# Shaping a minibinder for a bacterial acetyltransferase

The target is an acetyltransferase from Betaproteobacteria, or possibly one domain of it: MNNVPVILLAAGGHGRVVLDTLLTSNAAVAGILDAGHPPGSQLFGVEVLGDDSWLEGTGSDQVLLANGLGCMPGSDLRIRIFDTWNARHFAFVSILHPSAVIGREVTQHEGSQIMAGAVVQNRTTIGVNSVINTRASIDHDCQIGPHVFVGPGATLCGNVHLQARCFIGAGATLLPGVQIGEGAIVGAGAVVTRDVPAGSLAKGNPAIYKRMD

The starting binder has 71 residues: MRPRTVRLIYLEVQPASGGRIFYNFVFRDLDGKGPKVLAVVEPNPEEVLRQQAADLTEEELEILADALRRQ

This is the structural model for those sequences.
């Protein structure tokens, strides 16, 4: 069997980190789809094939996708791209940087991305399309929901639960057993000492939260 | 051998921390229910495959064996 090739969707800043990770992992990356780059141009020696319309002529079992869209607080663009092509039966490859340290009984779900230098301790689950960014540290028995972003250098202690669509800012620290509600945002550098309700923004040390809208 | 419900379309294996192996499997569901992605770090893939009820053909098992030998 020859692997079906990987196509990278989007090549902004996060997309280039994903591409670099795929190439470091020796994945067969056949091309990039990004409307912001001219077709035929190259990034790290990989050709831009056009925009997402390229997939209209492609069978869903002929390629795997990698989601190169980054996460911004309050944006659902990365989710919409995942849902669009996953609903058409395209698979999103899971990605693990070779330098990451992974404990026993860790599960990565479809399209999840674990970046360089991350540590994920035993029994943690990483939800669909979620990102564990550069040097993030996720301790034992964490439950990371779908479409979650854990920013660079963030630290989750043991038994932390992140509900769907959470955004954890760079360098934030979440204490043991904390639960972060659906769609909540933890600001960069925040120290979260108690649960954060869905749709809330938590900032500071110790973090104080307020409902967004 | 059980009737197949999936076909392996992608397999990557890489060395991982602690002398273990990252297995990155993607299966196409032959029943039209969409792809199934399985990515884990384990010393032995058979337990993980059993939990996902994926049957590998002899050809697919040899592909896995070859990938492991290249580590």
């Amino acid at each position: 069997m020859n692997n079906v090739p990987v196509i990278l969707l989007a090549a902004g800043g996060h997309g280039r980190v994903v591409l670099d990770t795929l190439l470091t992992s020796n994945a067969a990356v056949a091309g990039i789809l990004d409307a912001g780059h001219p077709p035929g141009s190259q990034l790290f020696g990989v050709e831009v094939l056009g925009d997402d319309s390229w997939l209209e002529g492609t069978g869903s079992d002929q390629v795997l996708l990698a989601n190169g869209l980054g996460c911004m607080p309050g944006s659902d663009l990365r989710i919409r791209i995942f849902d669009t092509w996953n609903a058409r039966h395209f698979a999103f490859v899971s990605i693990l940087h070779p330098s990451a340290v992974i404990g026993r009984e860790v599960t990565q779900h479809e399209g999840s991305q674990i970046m360089a230098g991350a540590v994920v301790q035993n029994r943690t689950t990483i939800g669909v399309n979620s990102v564990i960014n550069t040097r993030a540290s996720i301790d034992h028995d964490c439950q990371i929901g779908p479409h979650v972003f854990v920013g660079p250098g963030a630290t989750l202690c043991g038994n932390v639960h992140l509900q769907a669509r959470c955004f954890i800012g760079a360098g934030a620290t979440l204490l043991p057993g904390v639960q972060i509600g659906e769609g909540a945002i933890v600001g960069a550098g925040a120290v979260v000492t108690r649960d954060v309700p869905a749709g809330s923004l938590a900032k500071g040390n110790p973090a104080i939260y307020k409902r967004m809208d | 051998m059980r009737p197949r419900t999936v076909r392996l379309i992608y397999l990557e294996v890489q060395p991982a921390s602690g002398g273990r192996i990252f297995y990155n499997f993607v299966f196409r569901d032959l029943d039209g229910k969409g792809p199934k992605v399985l990515a884990v770090v384990e010393p032995n893939p058979e337990e993980v495959l059993r939990q996902q009820a994926a049957d590998l053909t002899e050809e697919e098992l040899e592909i896995l064996a070859d990938a492991l030998r290249r580590q």

The site consists mostly of loops. The binder's first strand lies against the target's N-terminus, its second crosses target L64, S94 and L96, and its third follows the backbone around target Q108. Nothing here is measured: all structures and effects on binding are computed.

Each variant is built on the best design so far, called the reference, and compared with it. Mutations are always in the binder.

## 1. Position 10

What does Y to F at position 10 do?

Prediction: The variant binds more weakly in the model and is dropped. In the first strand, Y10 rests against target N3, L64 and V93. With phenylalanine, the binder cannot be placed reliably, which suggests that the hydroxyl matters at this partly polar patch.

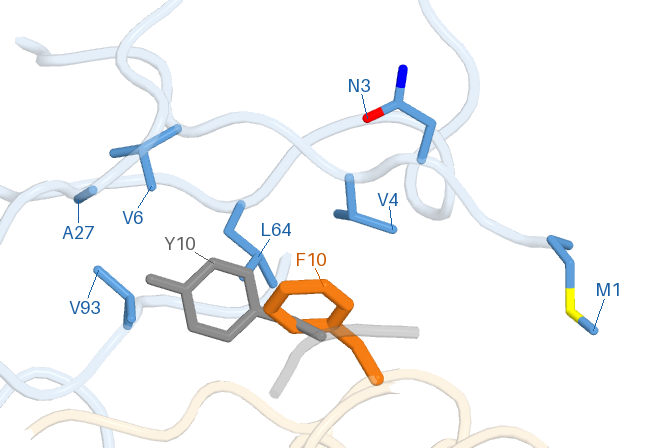
Y to F at position 10, with the old side chain gray, the new one orange, and target residues, including N3, L64 and V93, blue. Each close-up shows one of several predicted models, with close polar atoms joined by dashes; the discussion ignores those that don't recur across predictions.

## 2. Positions 6 and 39

How do V to T at position 6 and A to S at position 39 fare?

Prediction: A large predicted loss leaves the reference unchanged. V6, in the first strand, has no lasting target contact, while A39, in the third, pairs backbones with target Q108. Both mutations add polarity, but the variant's placement is uncertain and neither can be blamed alone.

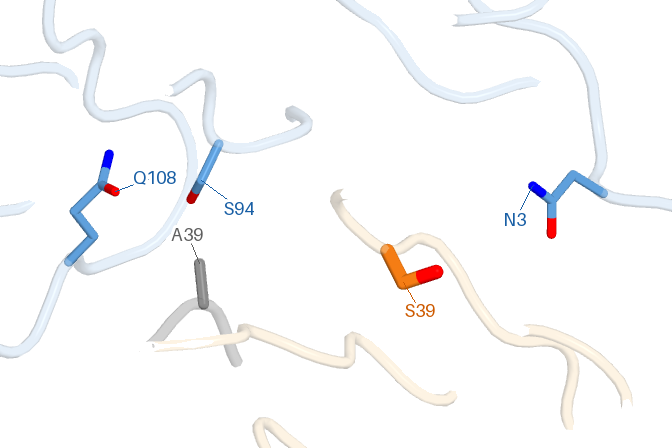
A to S at position 39, overlaid on the reference pose near target N3, S94 and Q108.

## 3. Position 22

What follows from F to Y at position 22?

Prediction: The variant is predicted to bind more tightly and becomes the reference. This second-strand ring still lies on target L96, and its new hydroxyl hydrogen-bonds to target Q108. Other contacts shift too, so the bond may not explain the gain.

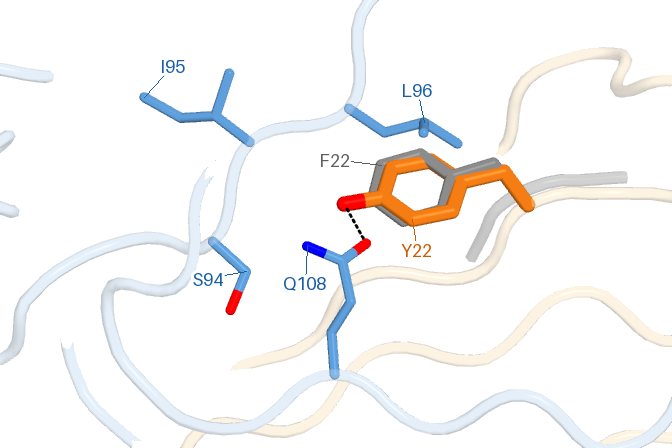
F to Y at position 22, beside target S94, L96 and Q108.

## 4. Position 32

Does G to S at position 32 matter?

Prediction: The modelled interface improves, and S32 is carried forward. Glycine in this loop only grazes target H89, and serine has no steady partner. Binder R28 regains a hydrogen bond to target S60 lost in the previous step, so the effect may be indirect.

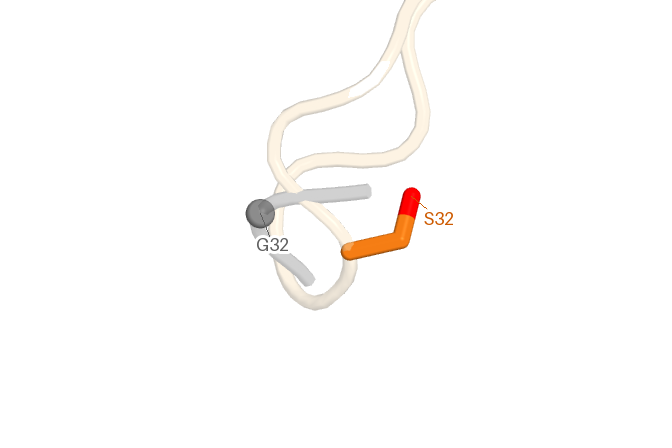
G to S at position 32, with no target residue close enough to draw.

## 5. Position 37

What happens with V to S at position 37?

Prediction: The variant is predicted to bind much worse and is discarded. V37, in the third strand, leans on target E110; with serine, no dependable binding arrangement emerges. Valine generally favors strands and may be needed for support in this particular sequence.

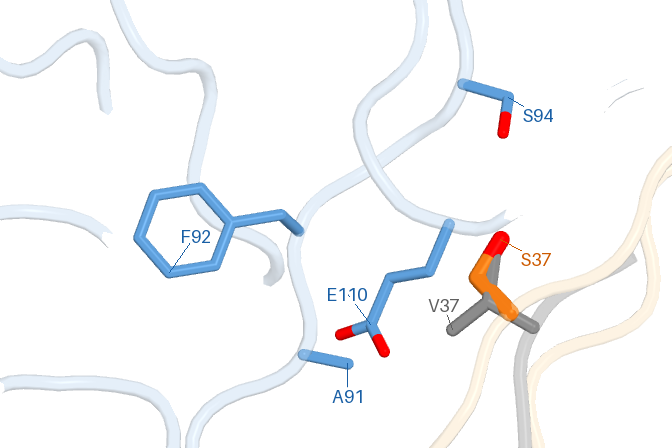
V to S at position 37, near target A91, S94 and E110.

## 6. Position 51

How does Q to H at position 51 fare?

Prediction: It comes out far behind in the prediction, and the reference stands. Q51, in the first helix, has no steady target contact, and the variant has no reliable placement. The contacts do not explain this loss.

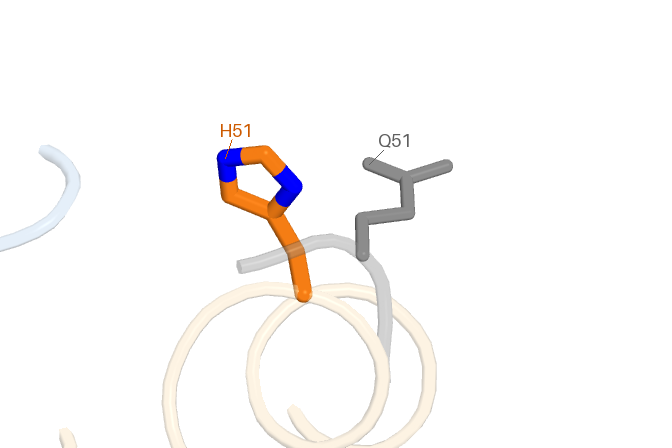
Q to H at position 51, overlaid on the reference pose, with no target residue nearby.

## 7. Positions 29, 37, 43 and 51

What about combining D to A at position 29, V to S at 37, P to D at 43 and Q to H at 51?

Prediction: Together they give a predicted gain, and all four are kept. D43, in a loop, forms a salt bridge with target R104 where proline had no steady contact. S37 still rests on target E110, while A29, in the second strand, and H51 lack steady partners.

The charge pair is a plausible contributor, though it is not tested alone. S37 and H51 each caused a large predicted loss singly, so their effects depend on the surrounding sequence.

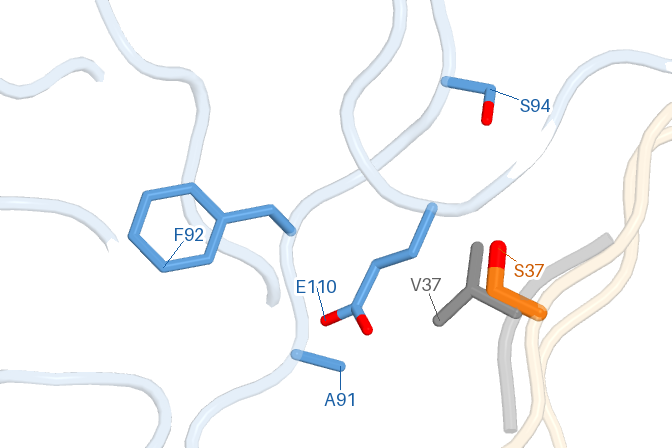
V to S at position 37, with target A91, F92, S94 and E110.

## 8. Position 11

What does L to F at position 11 do?

Prediction: The modelled interface deteriorates, so leucine stays. Either residue, in the first strand, touches target M1 and hydrogen-bonds through its backbone to target N3. The larger ring finds no new partner, and the contacts give no clear cause.

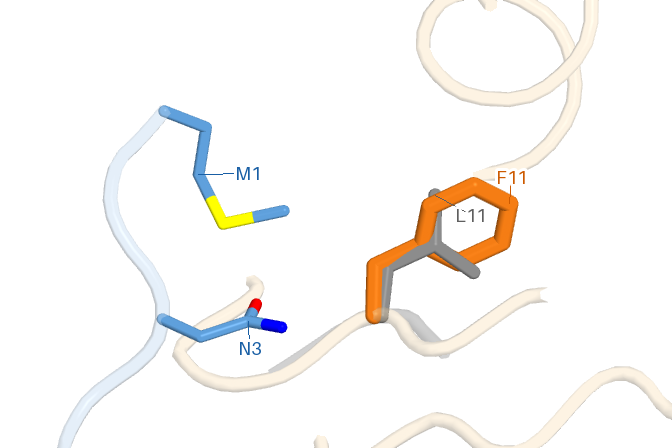
L to F at position 11, beside target M1 and N3.

## 9. Positions 20 and 39

How do R to N at position 20 and A to S at position 39 fare?

Prediction: The variant is predicted to bind far more weakly and is dropped. In the second strand, N20 trades arginine's hydrogen bond to the target I102 backbone for one to target R104, and removes a close pairing of positive charges. S39 adds a hydrogen bond to target S94.

These contacts look attractive, yet both variants containing S39 fare badly. That casts suspicion on serine without isolating it.

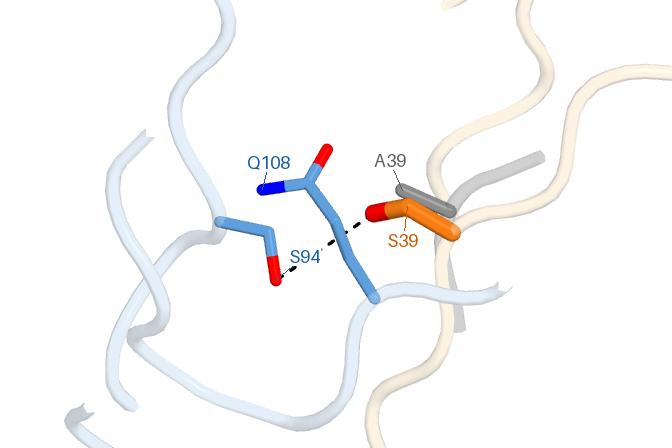
A to S at position 39, beside target S94 and Q108.

## 10. Positions 12, 14, 20 and 22

What follows from E to S at position 12, Q to H at 14, R to E at 20 and Y to L at 22?

Prediction: The predicted loss is large, and none is kept. E12 and Q14, in the first strand, only brush target S25. E20 could in principle attract target R104, but the binder has no trustworthy placement. Losing arginine's reach to target I102, or the ring on target L96, may be responsible.

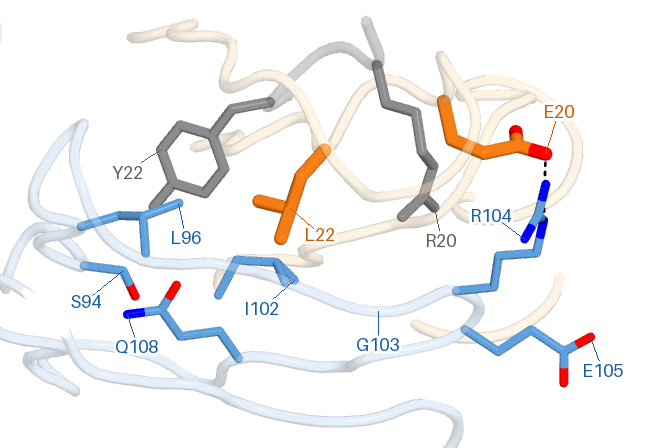
Y to L at position 22 and R to E at position 20, near target L96, I102, R104 and Q108.

## 11. Position 52

Does Q to L at position 52 matter?

Prediction: The variant is predicted to bind better and becomes the reference. Neither residue holds a target contact, but binder H51 and E42 now engage target E105, and binder L38 meets target H109. Leucine favors helices and may help settle the first helix.

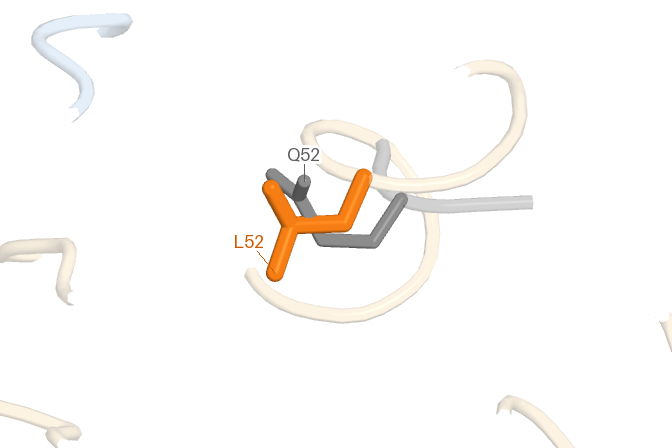
Q to L at position 52, with no target residue in drawing range.

## 12. Position 39

What happens with A to F at position 39?

Prediction: The modelled interface deteriorates sharply, so alanine stays. Phenylalanine keeps the backbone pairing with target Q108 and reaches target S94 and L96. However, binder Y22 loses its hydrogen bond and binder S17 leaves target V101. The ring probably crowds an area that Y22 already occupies.

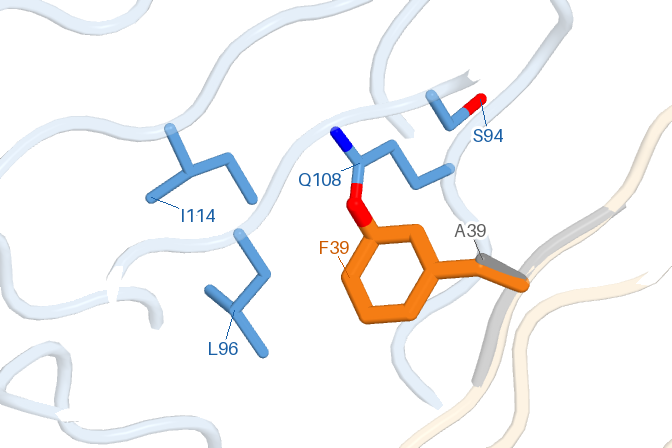
A to F at position 39, among target S94, L96, Q108 and I114.

## 13. Positions 32 and 35

How do S to G at position 32 and P to A at position 35 fare?

Prediction: The pair comes out ahead in the prediction and is adopted. The restored glycine grazes target S60 and H89, and A35, in the third strand, touches target A91 less than proline did. Binder K33 now rests on target H89, and binder S17 bonds to the target P98 backbone. Added flexibility may let the loop settle, but neither mutation earns the credit alone.

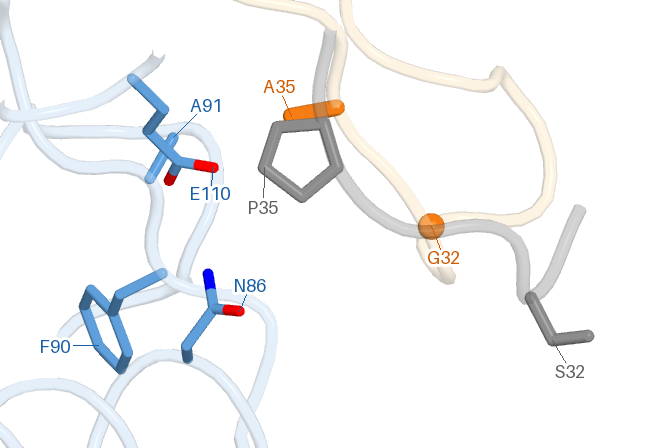
P to A at position 35 and S to G at position 32, with target N86, F90, A91 and E110.

## 14. Positions 10, 24, 37 and 51

What about Y to S at position 10, N to S at 24, S to N at 37 and H to V at 51?

Prediction: The variant is predicted to bind much worse and is discarded. S10 gives up most of tyrosine's packing, and binder I9 loses its backbone pairing with target V4. S24, in the second strand, loses the hydrogen bond to the target S94 backbone. V51 keeps contact with target E105 but not V106 or T107. N37 gains hydrogen bonds to target S94 and E110, apparently too little to compensate.

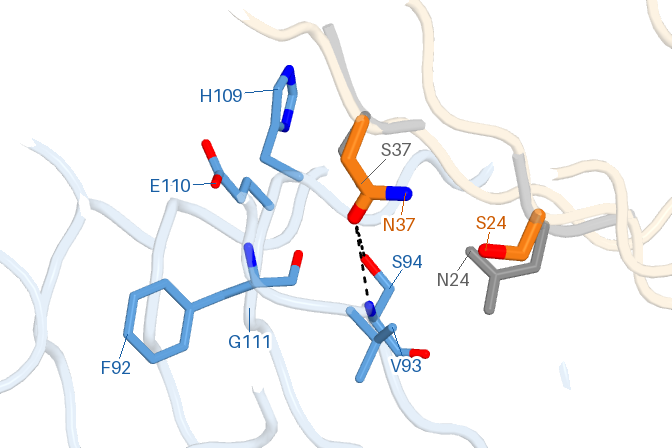
S to N at position 37 and N to S at position 24, near target V93, S94 and E110.

## 15. Position 22

What does Y to F at position 22 do?

Prediction: Predicted binding is about the same, and the reference keeps tyrosine. Phenylalanine still covers target L96 but cannot hydrogen-bond to target Q108. The hydroxyl that helped earlier seems dispensable in this sequence.

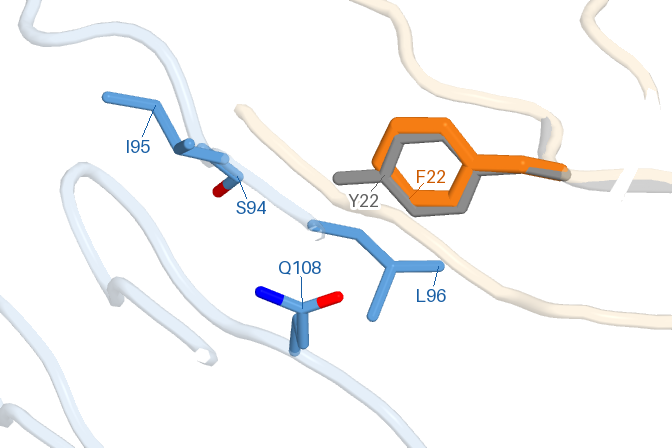
Y to F at position 22, beside target S94, L96 and Q108.

## The best design

The best design overall is variant 13: MRPRTVRLIYLEVQPASGGRIYYNFVFRALDGKGAKSLAVVEDNPEEVLRHLAADLTEEELEILADALRRQ

It is predicted to bind far better than the start, with a confidently modelled interface. It differs from the start by Y22, A29, A35, S37, D43, H51 and L52.

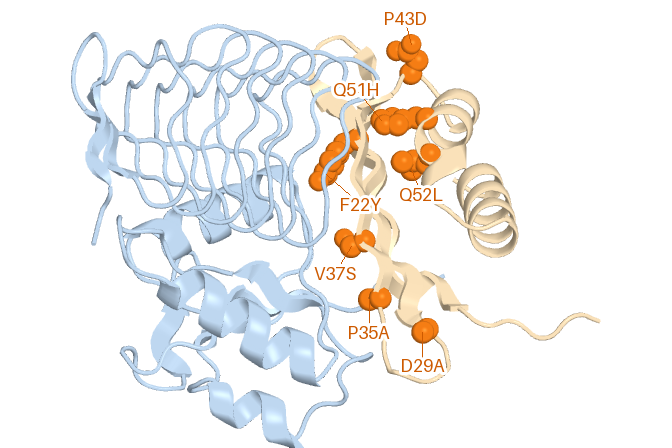
The whole complex, with the target pale blue, the binder pale orange and side chains that differ from the start as orange spheres.

## What this target wants

The predictions favor strands that pair backbones with the target's loops: binder I9 with target V4, and binder A39 with target Q108. They favor tyrosine at position 10, against target L64 and V93, and an aromatic ring at 22, over target L96. Leucine suits position 11, and a small alanine suits 39.

The favored design also has polar links, from binder R20 and N24 to the target backbone, from D43 to target R104 and from H51 to target T107, though their separate contributions are unresolved. Positions without direct contact count too, as leucine at 52 shows.

The predictions argue against phenylalanine at 10, 11 or 39 and, less certainly, against serine at 39 or shorter side chains at 10, 20, 22 and 24. Serine at 37 and histidine at 51 are favored only alongside other mutations, and extra contacts alone do not ensure tighter predicted binding.